A tyrosine stood on the helical face of the target, offering a binder both an aromatic ring to lean on and a hydroxyl for hydrogen bonding. The target was a retrotransposon gag domain-containing protein from Buddleja alternifolia, possibly just one domain of it, and the binder was a 117-residue nanobody.

Target sequence: MQNFEFHFASKRKYAKSITHLFGIRQKDDENLRSFVDHFNDEALDVQGLTNEIKINLMINVLKMGPFANALIRGRPFDMEKLMVVAQKYIYVEEINELKREGRRVQKQLKDKAPETNQS

Starting nanobody: QVQLQESGGGLVEAGGSLRLSCLGSGLPFGLYSMGWFRQAPGKEREFVASISTDGSITNYADSVKGRFTISRDNAKNTVYLQMSSLKPEDTAVYYCAGRSFNRETVWGQGTQVTVSS

In silico complex, binder last:
């Protein structure tokens, strides 16, 4: 019964398996915002995906780091709370990149390379 | 093409206030984490304040906590830095910066803030 409905719904839209989500591992050079957005977009097409399963899958495919550690220590009960935590770590990562980029710009100015008047 | 333009800098006496603005163009502002940085002559550019994409999370350098307030208006593509109780040590060029999912970092050209004693 469930197989019939799922199969016929797939004729109009490609349905993805839960196994597909395990293939969306966070790459070493992939920032957290890109990963979270990509994972959530792919998860929209997976039928029967409960919030608990989705949270567990995300924890398994994250690279090790502060966000993954936070989820392990204090696993969110639902996706809304998970996304609140995710936005905090995404924000911190982005600000840290601004800090690093600011140091690179300072070094380039000391080397007398003009950089900022490009359009 | 993404551009940021700071304004609101100037000369102010110690204890005074200024409000800096950073206007963005060519970008969907709500996708950017934003920050203010400053650089005094002969010093490294330092973090001042930051704000999340929807404005719900802010952070401040210890040196400005309680005196500066960052805010944003995404409908106007603008981020603000309200500075009060200014000190001569706050004298610097203030830069606005943003970063989003595509790893693009955007910096403004800076606005000079000078605090006289």
């Amino acid at each position: 019964m469930q197989n019939f409905e799922f199969h016929f719904a797939s004729k109009r839209k490609y349905a993805k398996s839960i196994t597909h989500l395990f293939g969306i591992r966070q790459k070493d050079d992939e920032n957290l915002r890109s990963f979270v957005d990509h994972f959530n977009d792919e998860a929209l097409d997976v039928q029967g995906l409960t919030n608990e399963i989705k949270i567990n899958l995300m924890i398994n495919v994250l690279k090790m780091g502060p966000f993954a550690n936070a989820l392990i220590r204090g696993r969110p009960f639902d996706m809304e709370k998970l996304m609140v935590v995710a936005q905090k770590y995404i924000y911190v990562e982005e600000i840290n990149e601004l800090k690093r980029e600011g140091r690179r710009v300072q070094k380039q100015l000391k080397d007398k390379a003009p950089e900022t008047n490009q359009s | 093409q993404v551009q940021l333009q700071e304004s609101g800098g100037g000369l102010v006496e110690a204890g005074g206030s200024l409000r800096l603005s950073c206007l963005g163009s060519g970008l969907p502002f709500g996708l950017y984490s934003m920050g203010w940085f400053r650089q005094a002559p002969g010093k490294e550019r330092e973090f001042v304040a930051s704000i999340s994409t929807d404005g719900s999370i802010t952070n401040y350098a210890d040196s400005v906590k309680g005196r500066f307030t960052i805010s944003r208006d995404n409908a106007k593509n603008t981020v603000y830095l309200q500075m009060s109780s200014l000190k001569p040590e706050d004298t610097a060029v203030y830069y606005c910066a943003g970063r989003s999912f595509n790893r693009e970092t955007v910096w403004g050209q800076g606005t000079q803030v000078t605090v006289s004693s």

Both chains are numbered sequentially, with no antibody numbering scheme. The tyrosine, Y91, was followed along the target's helix by hydrophobic I95 and L98 and acidic E94, E97 and E101. All structures and changes in binding came from computer prediction, and none was measured. Each candidate carried nanobody mutations made in the best design so far, initially the starting sequence.

## Candidate 1

S52→L and N59→M changed CDR2 residues touching target Y91, the latter through a hydrogen bond. F101→L changed a CDR3 residue resting on target R33. Versus the starting design, this candidate was predicted to be a much weaker binder. It had no reliable pose, so the loss could not be traced to any one mutation.

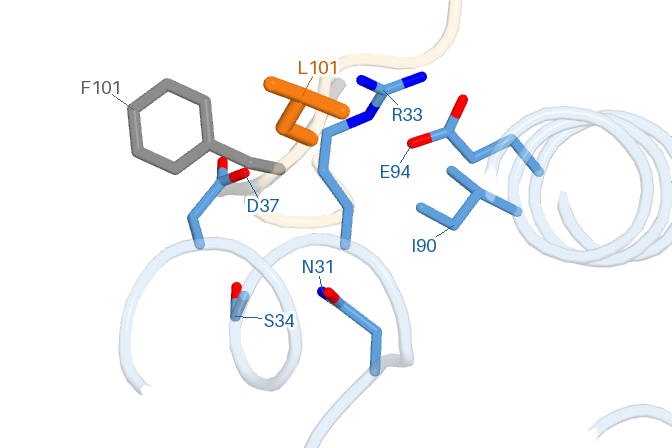
F101→L overlaid on the earlier pose near target N31, R33 and S34, with the old side chain gray, the new one orange and target residues blue. The close-ups each come from a single predicted structure, whose polar contacts are dashed; the text follows the consensus of the predictions, so the two can differ.

## Candidate 2

S33→K replaced a CDR1 serine hydrogen-bonded to target E94, and S50→F replaced a CDR2 serine that bonded to target Y91 and touched I95. The pair was predicted to be highly unfavorable for binding. The complex could not be modelled with confidence. Although lysine complements glutamate in charge, both replacements may have been too large.

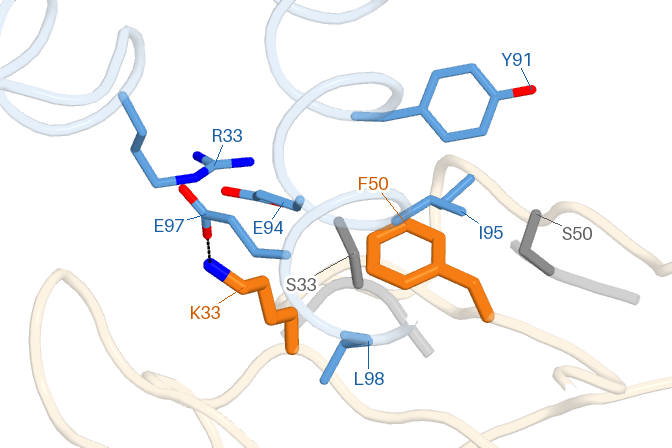
S50→F and S33→K beside target Y91, E94 and I95.

## Candidate 3

S33→T added a methyl group beside target E94, while R103→G removed a CDR3 side chain hydrogen-bonded to the backbone of target D29. The predicted strength of binding persisted, and the starting design was retained. Threonine kept the E94 bond and also touched target Y91 and I95. Glycine made little contact, and binder N59 lost its bond to Y91, so gains and losses may have balanced.

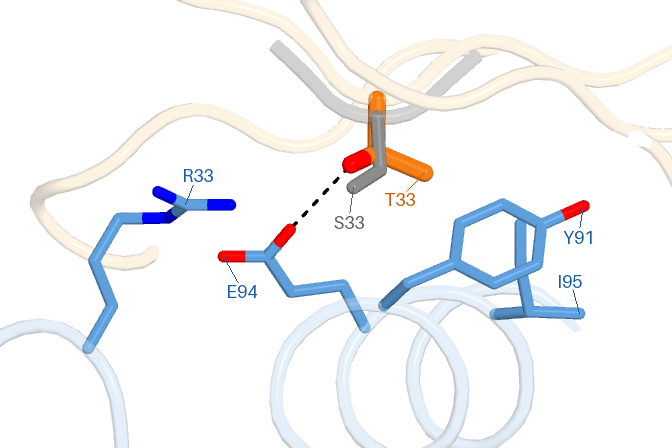
S33→T among target Y91, E94 and I95.

## Candidate 4

S33→A removed the hydroxyl facing target E94, and S52→D put a charge where serine had touched target Y91. The computed effect on binding was severely detrimental. No dependable pose emerged. Losing a hydrogen bond and burying a carboxylate were both plausible costs.

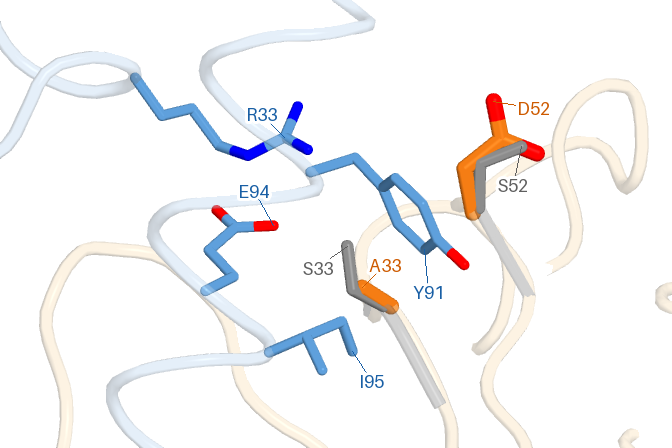
S33→A and S52→D overlaid on the earlier pose near target Y91 and E94.

## Candidate 5

I51→E changed a CDR2 residue that grazed target Y91. In CDR3, A97→F and T105→V changed residues lying against target L98, with the threonine also touching E101. Predicted affinity fell sharply. The nanobody's placement was uncertain, but the phenyl ring may not have fitted, or the glutamate may have disturbed a normally inward-facing position.

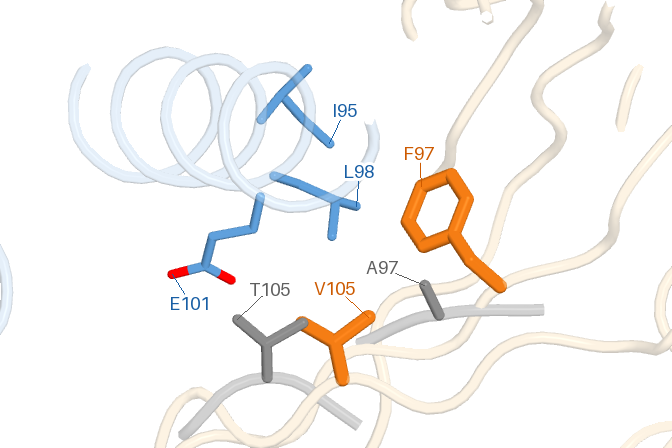
T105→V and A97→F near target I95, L98 and E101.

## Candidate 6

I57→L altered a CDR2 residue contacting target K88 and Y91, and R99→I altered a CDR3 residue lying across target E94, E97 and L98. Engineered into the starting design, these mutations tightened predicted binding, giving a new best design so far. Both kept their partners, while binder R103 gained contact with target N31 and binder N59 lost a bond to Y91. Isoleucine may have suited L98 and the glutamates' carbon stems better than a flexible arginine did.

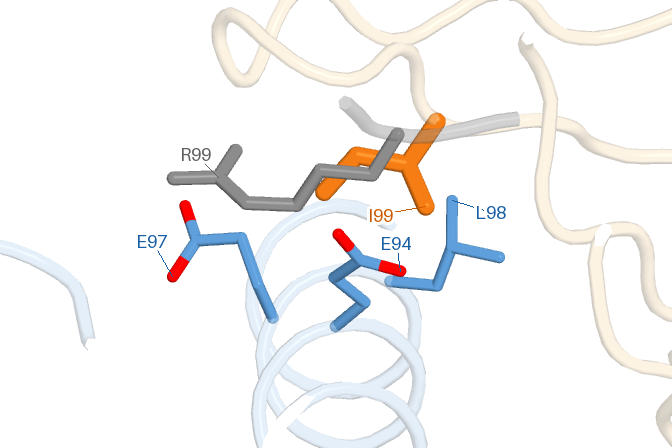
R99→I against target E94, E97 and L98.

## Candidate 7

S52→M and A97→I enlarged small residues that touched target Y91 and L98, respectively. Versus the best design so far, this candidate was probably a far weaker binder, by prediction. No convincing complex formed in the model. Hydrophobic partners would normally welcome such side chains, which suggested a shortage of room at one or both positions.

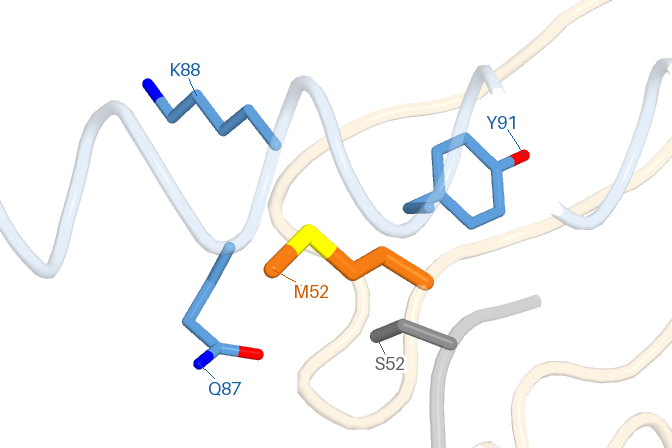
S52→M near target Q87, K88 and Y91.

## Candidate 8

In CDR3, G98→L added a side chain where glycine had scarcely reached target L98. R103→K replaced an arginine that touched target N31 and formed a salt bridge with E93, close to the target's like-charged R100. The pair was predicted to be neutral for binding and was not kept. Neither new residue made much contact, so the salt bridge appeared dispensable, though binder N59 regaining its bond to target Y91 may have compensated.

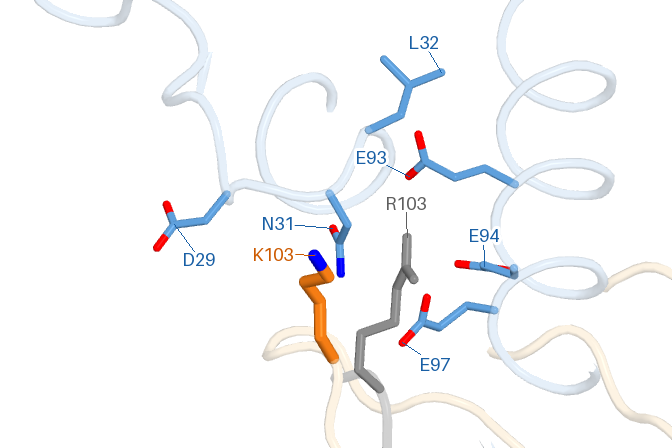
R103→K near target D29, N31 and E93.

## Candidate 9

L57→I and I99→R restored the original residues against target Y91 and L98, while R103→A removed the arginine paired with target E93. The predicted strength of binding shrank. The restored residues kept the same partners, and alanine hardly reached target N31. Since other replacements of binder R103 had been tolerated, the reversions were the likelier cause.

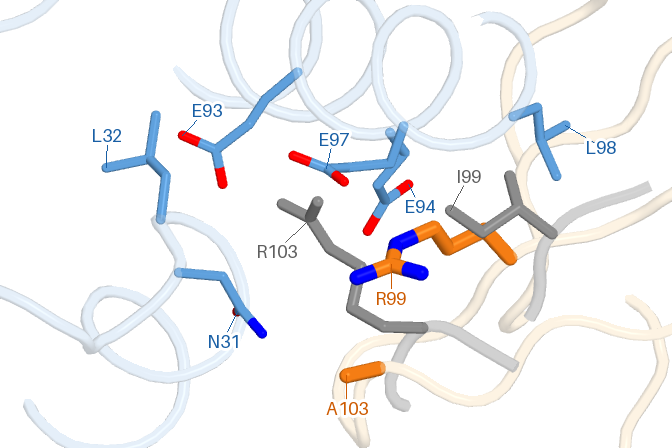
I99→R and R103→A near target N31, E93, E94, E97 and L98.

## Candidate 10

S33→R replaced the serine bonded to target E94, and G98→A changed the glycine skimming target L98. The modelled effect on binding was strongly detrimental. The pose was unresolved. Binder position 98 had already accepted leucine, so suspicion fell on the arginine, which was perhaps too long for the space beside E94.

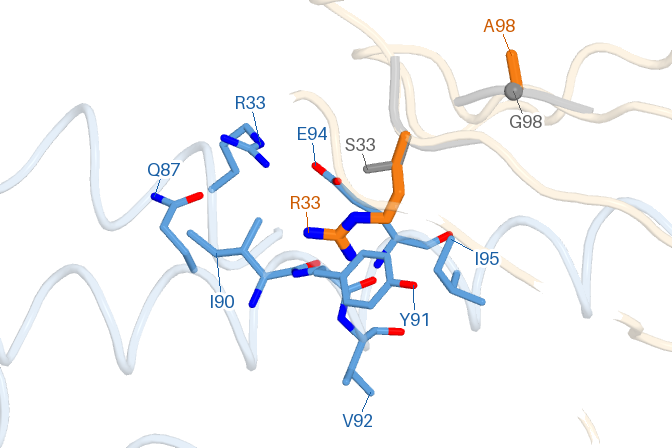
S33→R and G98→A overlaid on the earlier pose near target Y91, E94 and I95.

## Candidate 11

S52→D, T58→R and G98→D introduced charges. The serine had rested on target Y91, the CDR2 threonine had only brushed it, and the glycine had grazed target L98. Predicted affinity dropped steeply. With no trustworthy pose the cause stayed open, although S52→D had now appeared twice with this result.

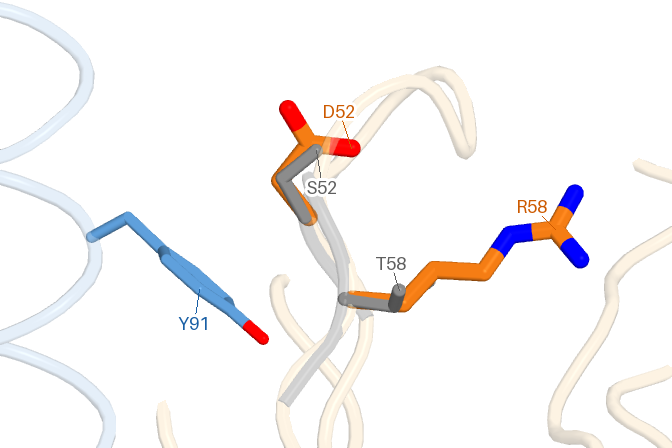
S52→D and T58→R overlaid on the earlier pose beside target Y91.

## Candidate 12

S50→T and I51→T changed residues hydrogen-bonded to target Y91, the isoleucine through a backbone bond. T105→E changed the threonine against target L98 and E101. Together they greatly loosened predicted binding. The model could not settle on an interface. Crowding at Y91, weaker support for CDR2 or repulsion from E101 could each have contributed.

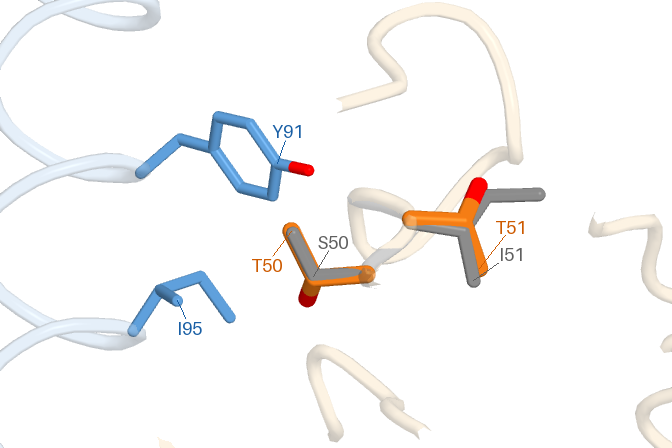
S50→T and I51→T overlaid on the earlier pose near target Y91 and I95.

## Candidate 13

N59→D changed a residue with a backbone hydrogen bond to target Y91, and T105→S trimmed the methyl from a residue touching target L98 and E101. This candidate was predicted to be the stronger binder and became the best design so far. Aspartate kept the backbone bond, while serine made only faint contact with its partners. The contacts did not explain the gain.

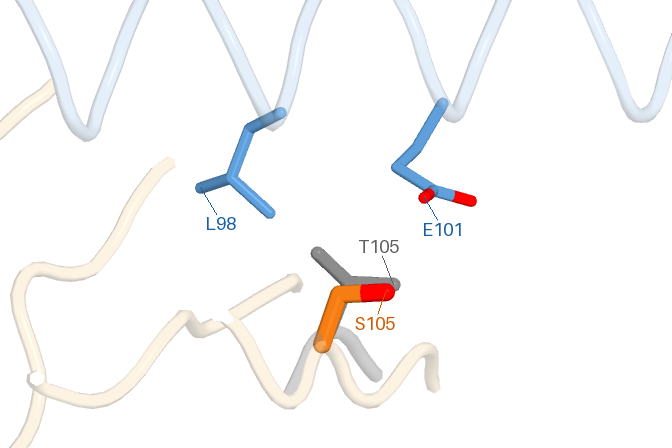
T105→S beside target L98 and E101.

## Candidate 14

L57→V shortened the residue spanning target K88 and Y91, and S105→T returned the methyl near target L98 and E101. The pair was computed to be unfavorable for binding. Valine no longer reached K88, and threonine regained its earlier contacts. Either the shorter reach or the restored methyl could have been responsible.

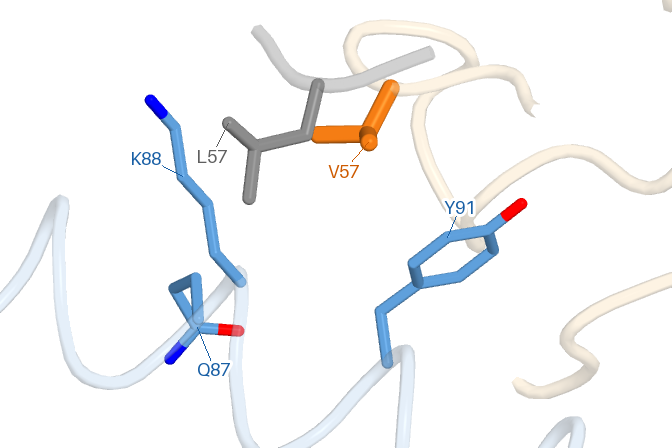
L57→V near target Q87, K88 and Y91.

## Candidate 15

T53→S in CDR2 and N102→G in CDR3 changed residues that grazed target R33 and N31, respectively. S100→R changed a CDR3 serine with no steady partner. The predicted strength of binding grew, and all three were carried forward. The new serine and glycine made no lasting contact, while the arginine lay against target R33 despite their like charges. Binder F101 gained contact with target N31 and E93 and moved a backbone hydrogen bond from N31 to E94, suggesting that the loop had settled into a better fit.

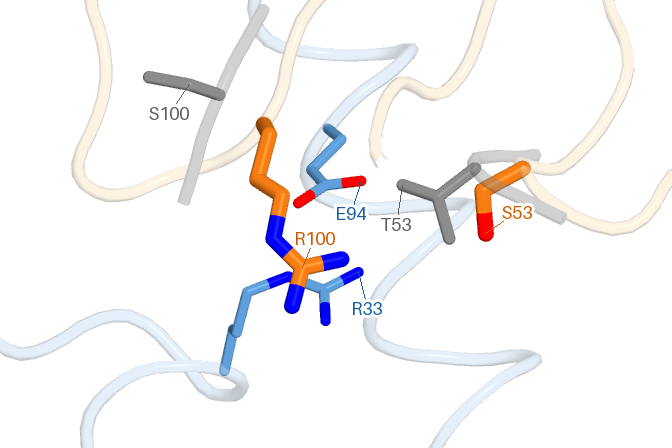
S100→R and T53→S near target R33 and E94.

## Candidate 16

S50→I replaced the serine bonded to target Y91, and S105→F replaced a serine that by now hydrogen-bonded to target E101. The predicted effect on binding was very detrimental. The nanobody shifted: isoleucine touched only target I95, phenylalanine lay on E97, L98 and E101, and contacts with target K88 and R33 vanished. Hydrophobic bulk apparently could not substitute for the small hydroxyl side chains.

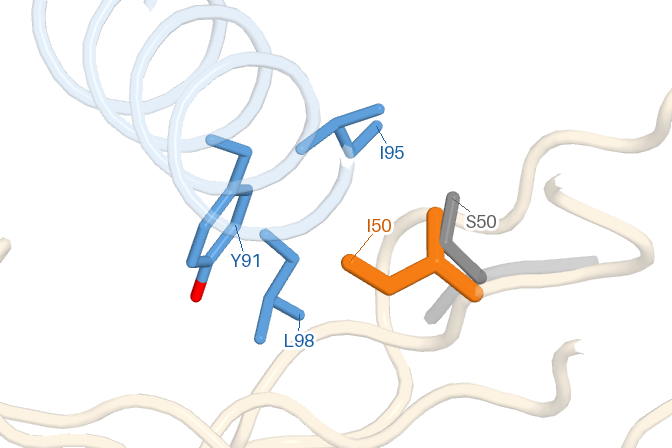
S50→I near target Y91, I95 and L98.

## Candidate 17

L57→I and I99→L exchanged isomers at the position touching target K88 and Y91 and the one touching target E94, E97 and L98. Predicted affinity stayed level, and neither was adopted. Both kept their partners, so branching seemed to matter little. That pointed to arginine at binder position 99 as the likelier liability in candidate 9.

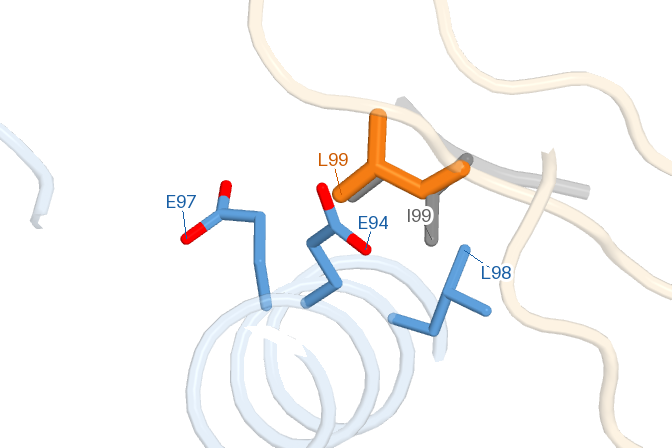
I99→L against target E94, E97 and L98.

## Candidate 18

S33→N changed the serine bonded to target E94, and T58→F changed the threonine at the edge of target Y91. Engineered into the best design so far, they preserved predicted binding and were not retained. Asparagine kept the E94 bond and touched Y91, while binder F101 lost contact with target R33. The new phenylalanine hardly met the target, which probably explained why its bulk was tolerated.

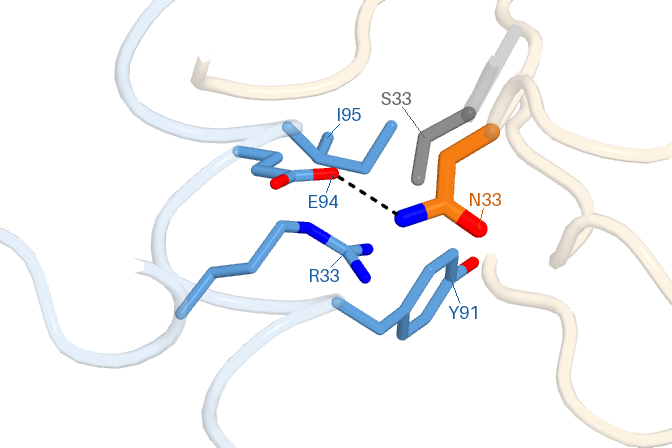
S33→N among target R33, Y91, E94 and I95.

## What the predictions favored

Candidate 15 was the best design overall, with a confidently modelled interface and far stronger predicted binding than the start. It carried T53→S, I57→L, N59→D, R99→I, S100→R, N102→G and T105→S.

Final nanobody: QVQLQESGGGLVEAGGSLRLSCLGSGLPFGLYSMGWFRQAPGKEREFVASISSDGSLTDYADSVKGRFTISRDNAKNTVYLQMSSLKPEDTAVYYCAGIRFGRESVWGQGTQVTVSS

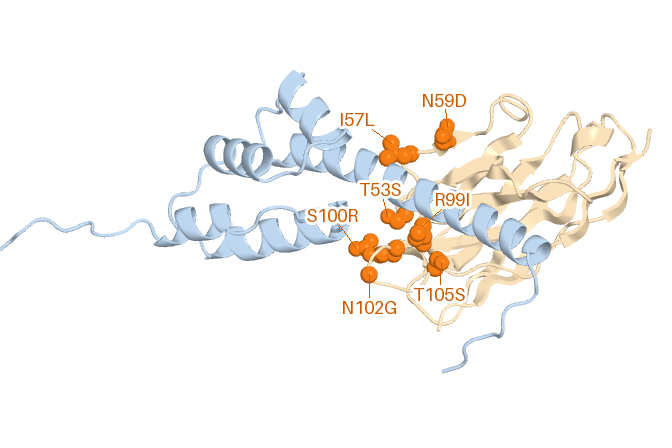
The final complex, with the target pale blue, the binder pale orange and side chains that differ from the start as orange spheres.

Because mutations always came in groups, the preferences at single positions were inferences. Around target Y91, the predictions favored serines at binder positions 50 and 52, backbone hydrogen bonds involving I51 and D59, and leucine or isoleucine at 57, long enough to reach target K88. Target E94 was best served by a compact hydrogen-bonding residue at binder position 33: serine, threonine or asparagine.

Around target L98, they favored alanine at binder position 97, isoleucine or leucine at 99, and serine at 105 facing target E101. Binder F101 covered the patch around target N31, R33, E93 and E94. Framework residues F37, F47 and W107, never varied, lay along the helix from target I95 to G102, and binder Q39 bonded to target Q106.

The changes to avoid were larger or charged side chains at binder positions 50 and 52, bulk at 97, and alanine or long basic residues at 33, all seen only in candidates with large predicted losses. Despite its many glutamates, this surface appeared to favor close fit and small polar side chains over added salt bridges.